The target is S-adenosylmethionine decarboxylase proenzyme from Pseudomonadota.

Target sequence: MNAPALPCPAVLGHHLLADLQGVASDLLADAALVERVLYQAAQAAGATVVDARFRHFGPGLGVTGVLLLKESHISIHTWPEYGFAAVDVFMCGAARPELAVEVMRAAFVPRTLTLRDQARGPAPG

Starting binder: GNGALSETEERLLYVELIARLIQRAAELKGKMSEEEAREVLMELAREFMRRKGLPLSEEEIEKLVDFIIENVLRRQ

Here is the predicted structure of the unmutated complex.
Amino acid sequence: MNAPALPCPAVLGHHLLADLQGVASDLLADAALVERVLYQAAQAAGATVVDARFRHFGPGLGVTGVLLLKESHISIHTWPEYGFAAVDVFMCGAARPELAVEVMRAAFVPRTLTLRDQARGPAPG
Amino acid sequence: GNGALSETEERLLYVELIARLIQRAAELKGKMSEEEAREVLMELAREFMRRKGLPLSEEEIEKLVDFIIENVLRRQ
């Protein structure tokens, strides 16, 4: 038996930044859809929603929203006028933030999705 | 045309189906062949459609399942 395979806290969570381009504007202006997509993304990732706040800026306009999770958060801001959505998925523990992104890819059907993954944890790690 | 479900209602159900399939695919990854996983996902989708009344064709389900296999089972 090998001694000290204790978990190193070098990575406590992953912060995924997803830029969705070429999304149909009616999807991004639909507040009920945007909210549903985020809730379903959290579920697919194995995360637990503890609170939510969404704001729709008017018919045909964008939506901004955040889900608070036991595992951290998901946020979105949509610009229907540009066919663009900016998404943050930050999750720790056993949650799978990449699955949240895949729900959004399938639901919003962007022409392109640019993804950056930033590991988060204490130094030097 | 004019169905029992509005376009909005169909989209919301479709998002739920997407999420259920993705979560299931992630659970199956590494536990069976892709062909076996495909059958599990296809059956889940058919049951979801029947239970929720979401009118997708077999071809539409196949395309969604193929997308999920590509992006969840095959992605590193």

All structures and outcomes here come from a prediction model, not from measurement, and real binding may differ.

## Round 1: A19H

Problem: A19, on the binder's first helix, rests against target Q40. What does A19H do?

Solution: The variant is predicted to bind far worse, and the model cannot place it reliably. Histidine's ring probably needs more room than this spot offers. The starting design remains the current lead.

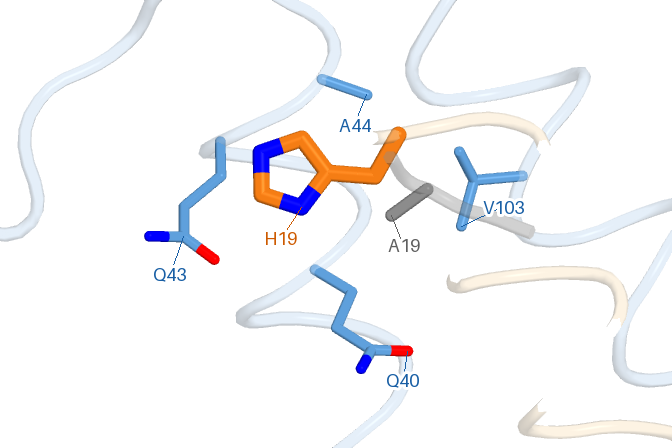
A19H near target Q40, A44 and V103, with the old side chain gray, the new one orange and target residues blue. Dashes in these pictures mark polar contacts in a single prediction; the text follows the consensus of the predictions, so the two can differ.

## Round 2: L12V+F67M+N71D

Problem: Binder L12 touches target L33 and R36, while on the third helix F67 meets target R105 and A106, and N71 meets target E102. How does L12V+F67M+N71D fare?

Solution: It falls far behind in the prediction and is dropped. V12 no longer reaches target L33, M67 loses target R105, and D71 puts a negative charge beside target E102. Binder R75 also loses its salt bridge to that glutamate. Thinner packing and repulsion may both contribute.

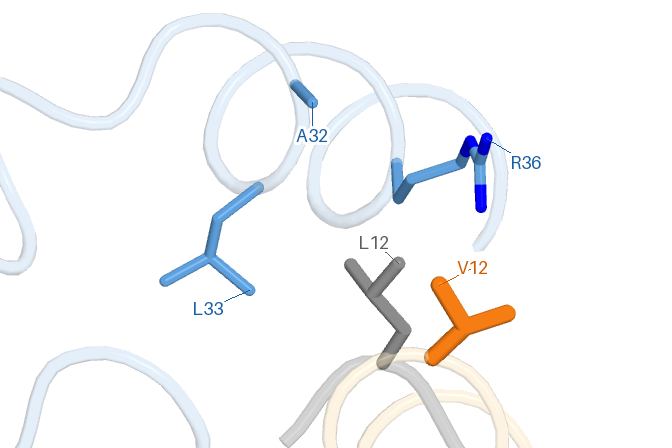
L12V beside target A32, L33 and R36.

## Round 3: E16A+A19F+R75Y

Problem: Binder E16 and A19 flank target Q40, and the loop residue R75 pairs with target E102 near R105. What comes of E16A+A19F+R75Y?

Solution: This set underperforms badly in silico, with no dependable binding mode, and is discarded. Crowding by F19 would echo round 1, though the other mutations could matter too.

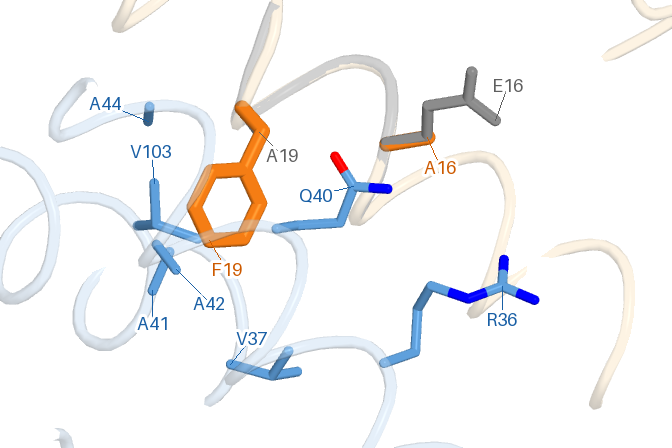
A19F and E16A around target Q40, overlaid on the earlier pose.

## Round 4: R11V+V15E+A26V

Problem: Binder R11 forms a salt bridge with target D26 and touches L27. Binder V15 sits against target R36, V37 and Q40, and binder A26 against target L99. Does R11V+V15E+A26V help?

Solution: A much weaker binder is expected, so the current lead stays. No reliable complex emerges. Pressing a charged E15 against hydrophobic target V37 is one plausible cost.

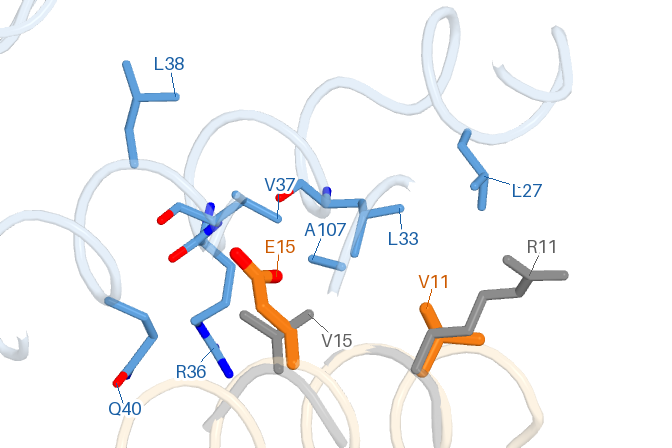
V15E and R11V near target L27, L33 and V37, overlaid on the earlier pose.

## Round 5: V15L+A19L+A26D

Problem: Binder V15 and A19 share target Q40, and binder A26 touches target L99. What happens with V15L+A19L+A26D?

Solution: Predicted binding is far worse, the placement is uncertain, and the set is rejected. The leucines may overfill a close fit, and aspartate is a poor partner for a target leucine.

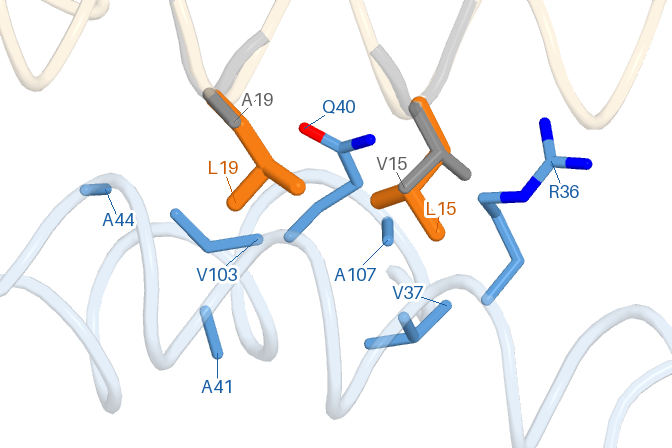
V15L and A19L near target V37, Q40 and V103, overlaid on the earlier pose.

## Round 6: R11F+E16I+I22E

Problem: Binder R11 pairs with target D26, E16 touches target Q40, and I22 nestles among target L99, E102 and V103. How does R11F+E16I+I22E compare?

Solution: It comes out far behind in the prediction, without a settled position, and is not kept. One suspect is E22, which would bring a negative charge to a largely greasy patch beside target E102.

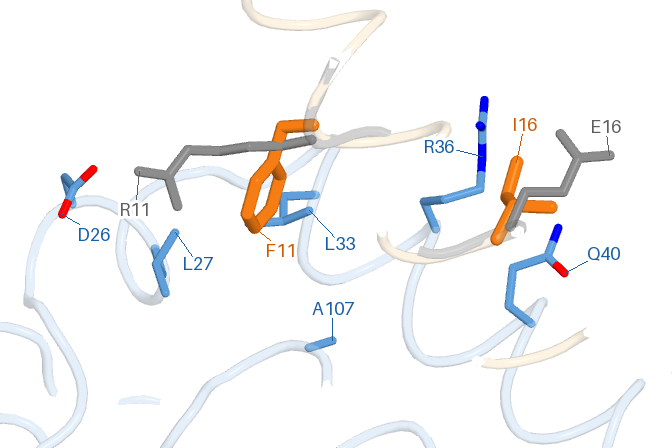
R11F and E16I near target D26, L27 and Q40, overlaid on the earlier pose.

## Round 7: E16R

Problem: Binder E16 lies against target Q40. What does reversing its charge with E16R do?

Solution: Predicted binding is about the same, and E16 stays. Arginine still leans on target Q40, suggesting that a long side chain matters more here than the sign of its charge.

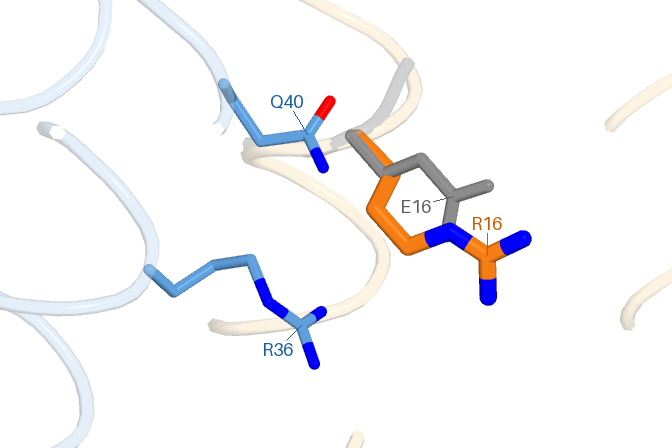
E16R beside target R36 and Q40.

## Round 8: L12F

Problem: Binder L12 contacts target L33 and R36. What is the effect of L12F?

Solution: The variant outperforms the starting design in silico and becomes the current lead. F12 keeps both partners and adds target A32, so the broad ring probably covers this surface more fully. Binder E16 gains a salt bridge to target R36 and V72 reaches target E102, while R11 slips off target L27 and N71 loosens from target E102.

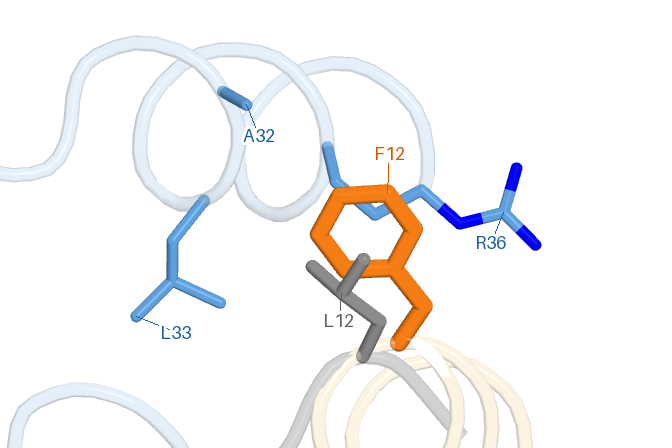
L12F against target A32, L33 and R36.

## Round 9: I22T

Problem: Binder I22 fits against target L99, E102 and V103. What follows from I22T?

Solution: The mutant is expected to be a far weaker binder and is set aside. The model finds no convincing arrangement, likely because the smaller, polar threonine leaves these hydrophobic target side chains poorly covered.

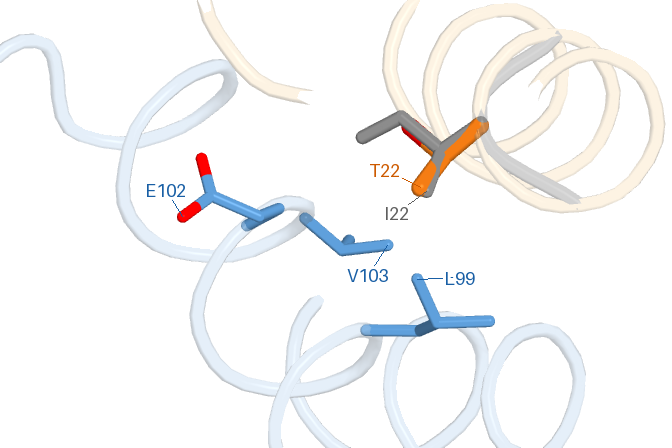
I22T near target L99, E102 and V103, overlaid on the earlier pose.

## Round 10: E16N

Problem: Binder E16 now pairs with target R36 as well as touching Q40. How does E16N fare?

Solution: It underperforms heavily in silico, with no trustworthy pose, so E16 remains. Asparagine cannot form the salt bridge, but arginine was tolerated in the earlier design, so shorter reach may be the better explanation.

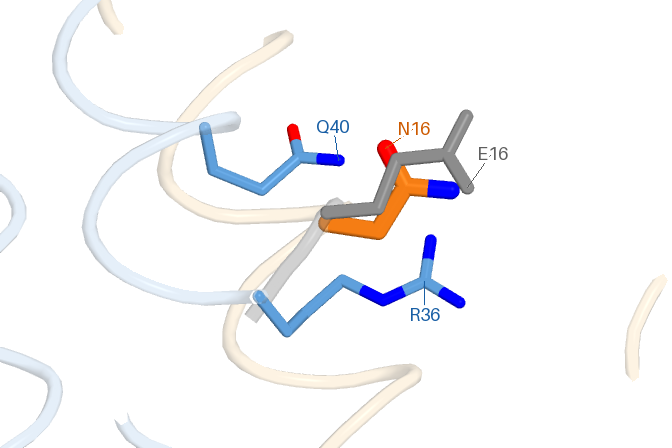
E16N beside target R36 and Q40.

## Round 11: I18W

Problem: Binder I18 lies against target V103, A106 and A107. What does I18W change?

Solution: The variant is predicted to bind much worse and is dropped. It cannot be positioned with confidence, probably because tryptophan is too bulky to sit against this target helix.

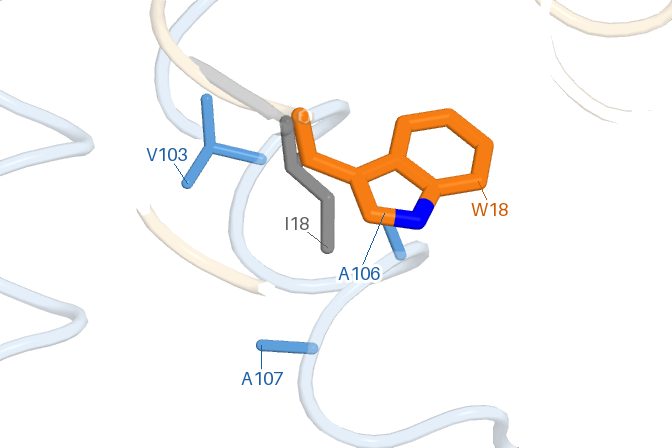
I18W by target V103, A106 and A107.

## Round 12: V15L+I22F+A26R

Problem: Binder V15 touches target V37 and Q40, while I22 and A26 share target L99. What results from V15L+I22F+A26R?

Solution: The set lands far behind in the prediction, with no clear binding mode, and is discarded. Every mutation adds bulk, which may hold the helix off the target, but none can be blamed individually.

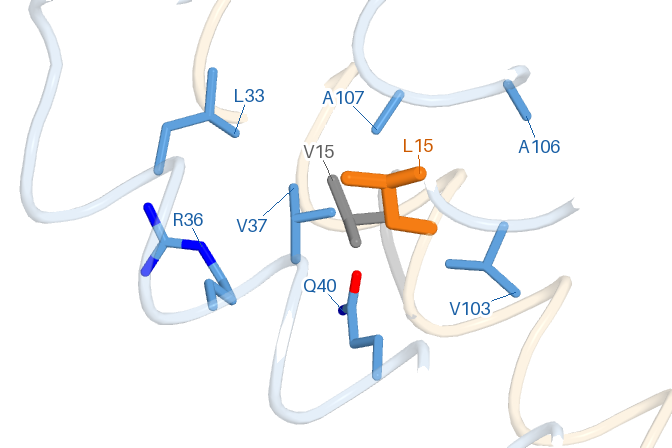
V15L among target V37, Q40 and A107.

## Round 13: E16D+A19R+R75Y

Problem: Binder E16 pairs with target R36, A19 touches target Q40, and R75 sits near the like-charged target R105. Does E16D+A19R+R75Y make a difference?

Solution: A far weaker binder is expected, its pose is unresolved, and the current lead stands. Shortening position 16 and enlarging position 19 both resemble earlier losses, so either could be responsible.

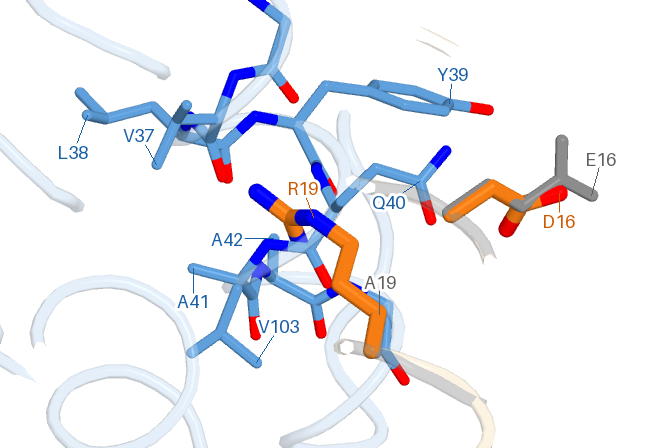
A19R and E16D around target R36 and Q40, overlaid on the earlier pose.

## Round 14: F12M

Problem: Binder F12 covers target A32, L33 and R36. How does F12M compare?

Solution: Methionine is predicted to bind worse, so F12 stays. M12 touches the same residues, and the contacts alone don't explain the loss. A rigid ring may simply fit better than a flexible chain.

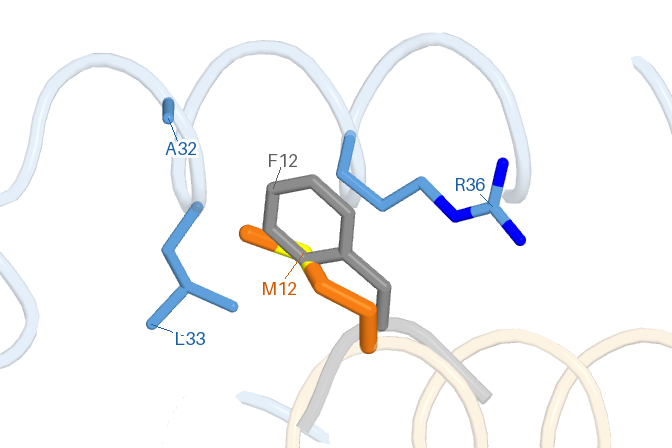
F12M against target A32, L33 and R36.

## Round 15: Q23K+A26G+N71R

Problem: Binder Q23 hydrogen-bonds to the backbone of target Q43 and touches A44. Binder A26 meets target L99, and N71 only grazes target E102 and R105. What does Q23K+A26G+N71R do?

Solution: It comes out ahead in the prediction and becomes the current lead. K23 keeps target A44 but loses the hydrogen bond, while G26 makes a backbone hydrogen bond to target R96. R71 lies along target E102 and R105, forming a salt bridge with the former despite the latter's like charge. Binder A19 also gains target V103, and V72 shifts from target E102 to L99. The new polar bonds plausibly help, though no mutation is tested alone.

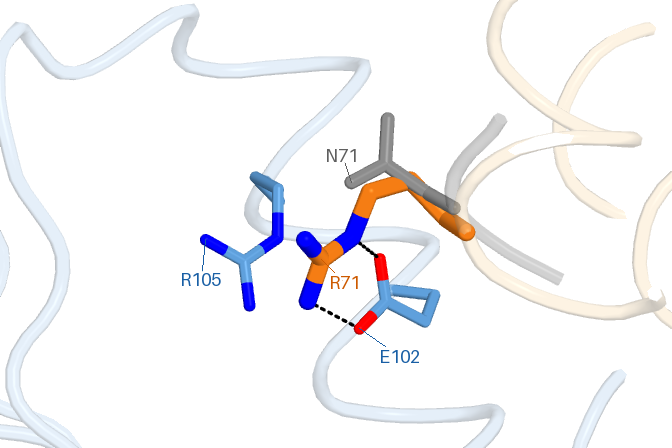
N71R beside target E102 and R105.

## Round 16: F12G+I22Q+R75L

Problem: Binder F12 covers target A32, L33 and R36, I22 meets target L99, E102 and V103, and R75 now has no lasting partner. What comes of F12G+I22Q+R75L?

Solution: Predicted binding is far worse, no reliable complex forms, and the set is rejected. Removing the ring and making position 22 polar probably weakens both hydrophobic anchors.

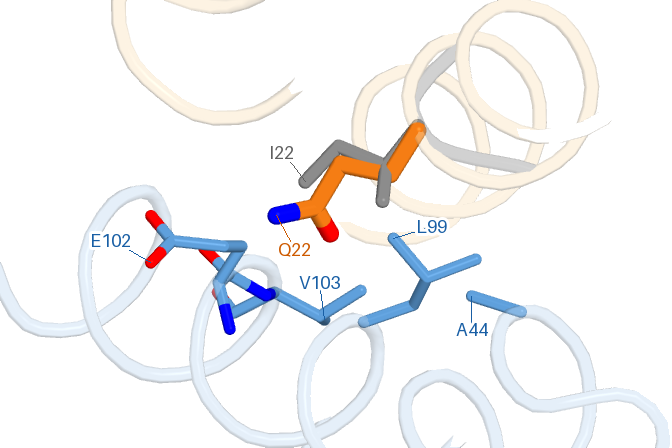
I22Q near target L99, E102 and V103, overlaid on the earlier pose.

## Round 17: I18A+L44R+I68V

Problem: Binder I18 contacts target V103, A106 and A107, whereas L44 on the second helix and I68 on the third make no consistent target contact. How does I18A+L44R+I68V fare?

Solution: It outperforms the current lead in silico and replaces it. A18 just brushes target A106, and R44 and V68 still have no steady partner. Binder V15 gains target A107, while R11 loses its salt bridge to target D26. Less bulk may let the helix settle differently, but the contacts don't clearly explain the gain, and the credit belongs to the set.

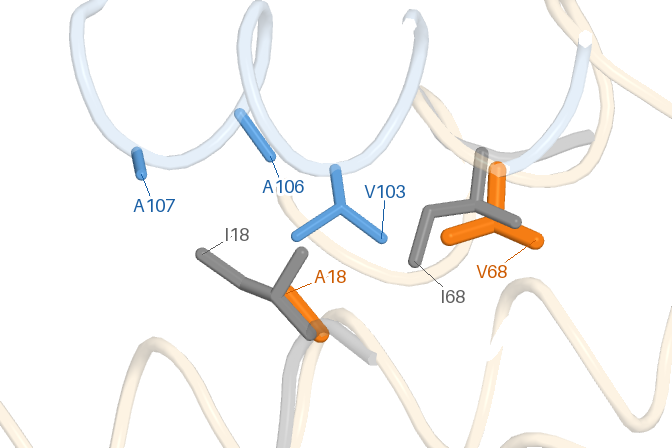
I18A and I68V, with target V103, A106 and A107.

## Round 18: E36R

Problem: Binder E36, on the second helix, has no regular contact with the target. Does E36R matter?

Solution: The prediction is essentially unchanged, and E36 stays. The arginine finds no partner either, which likely explains the indifference.

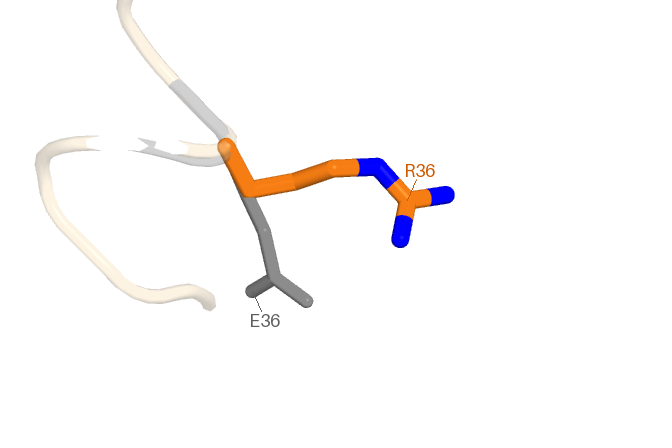
E36R, with no target residue close enough to draw.

## What this target wants

The best design comes from round 17 and carries L12F+I18A+Q23K+A26G+L44R+I68V+N71R. It is predicted to bind far better than the start, with a confidently modelled interface.

Final binder: GNGALSETEERFLYVELAARLIKRAGELKGKMSEEEAREVLMERAREFMRRKGLPLSEEEIEKLVDFVIERVLRRQ

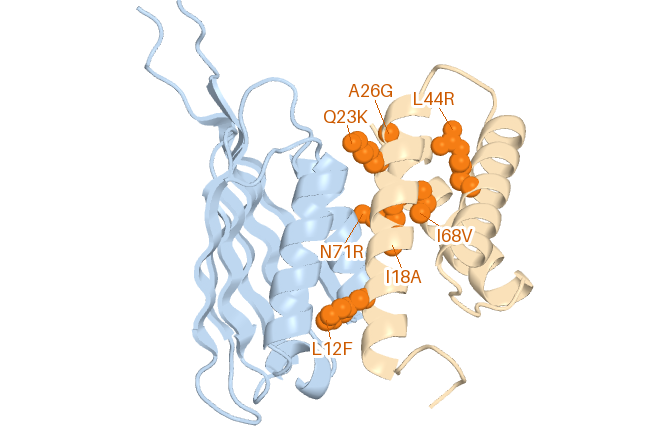
The final complex, with the target pale blue, the binder pale orange and the changed side chains as orange spheres.

The predictions favor a first helix with hydrophobic anchors: an aromatic F12 on target A32, L33 and R36, and I22 on target L99, E102 and V103. Between them, they favor compact side chains at binder positions 15, 18 and 19, although the evidence for V15 and A18 comes from combined mutations. Position 16 appears to need a long side chain beside target Q40, with the retained glutamate also pairing with target R36.

On the third helix, the favored design sets F67 against target R105 and A106, V72 against target L99, and a positive R71 against target E102. The predictions argue against bulk at binder positions 18 and 19, a short side chain at 16, a polar one at 22 and, more tentatively, a negative charge facing target E102.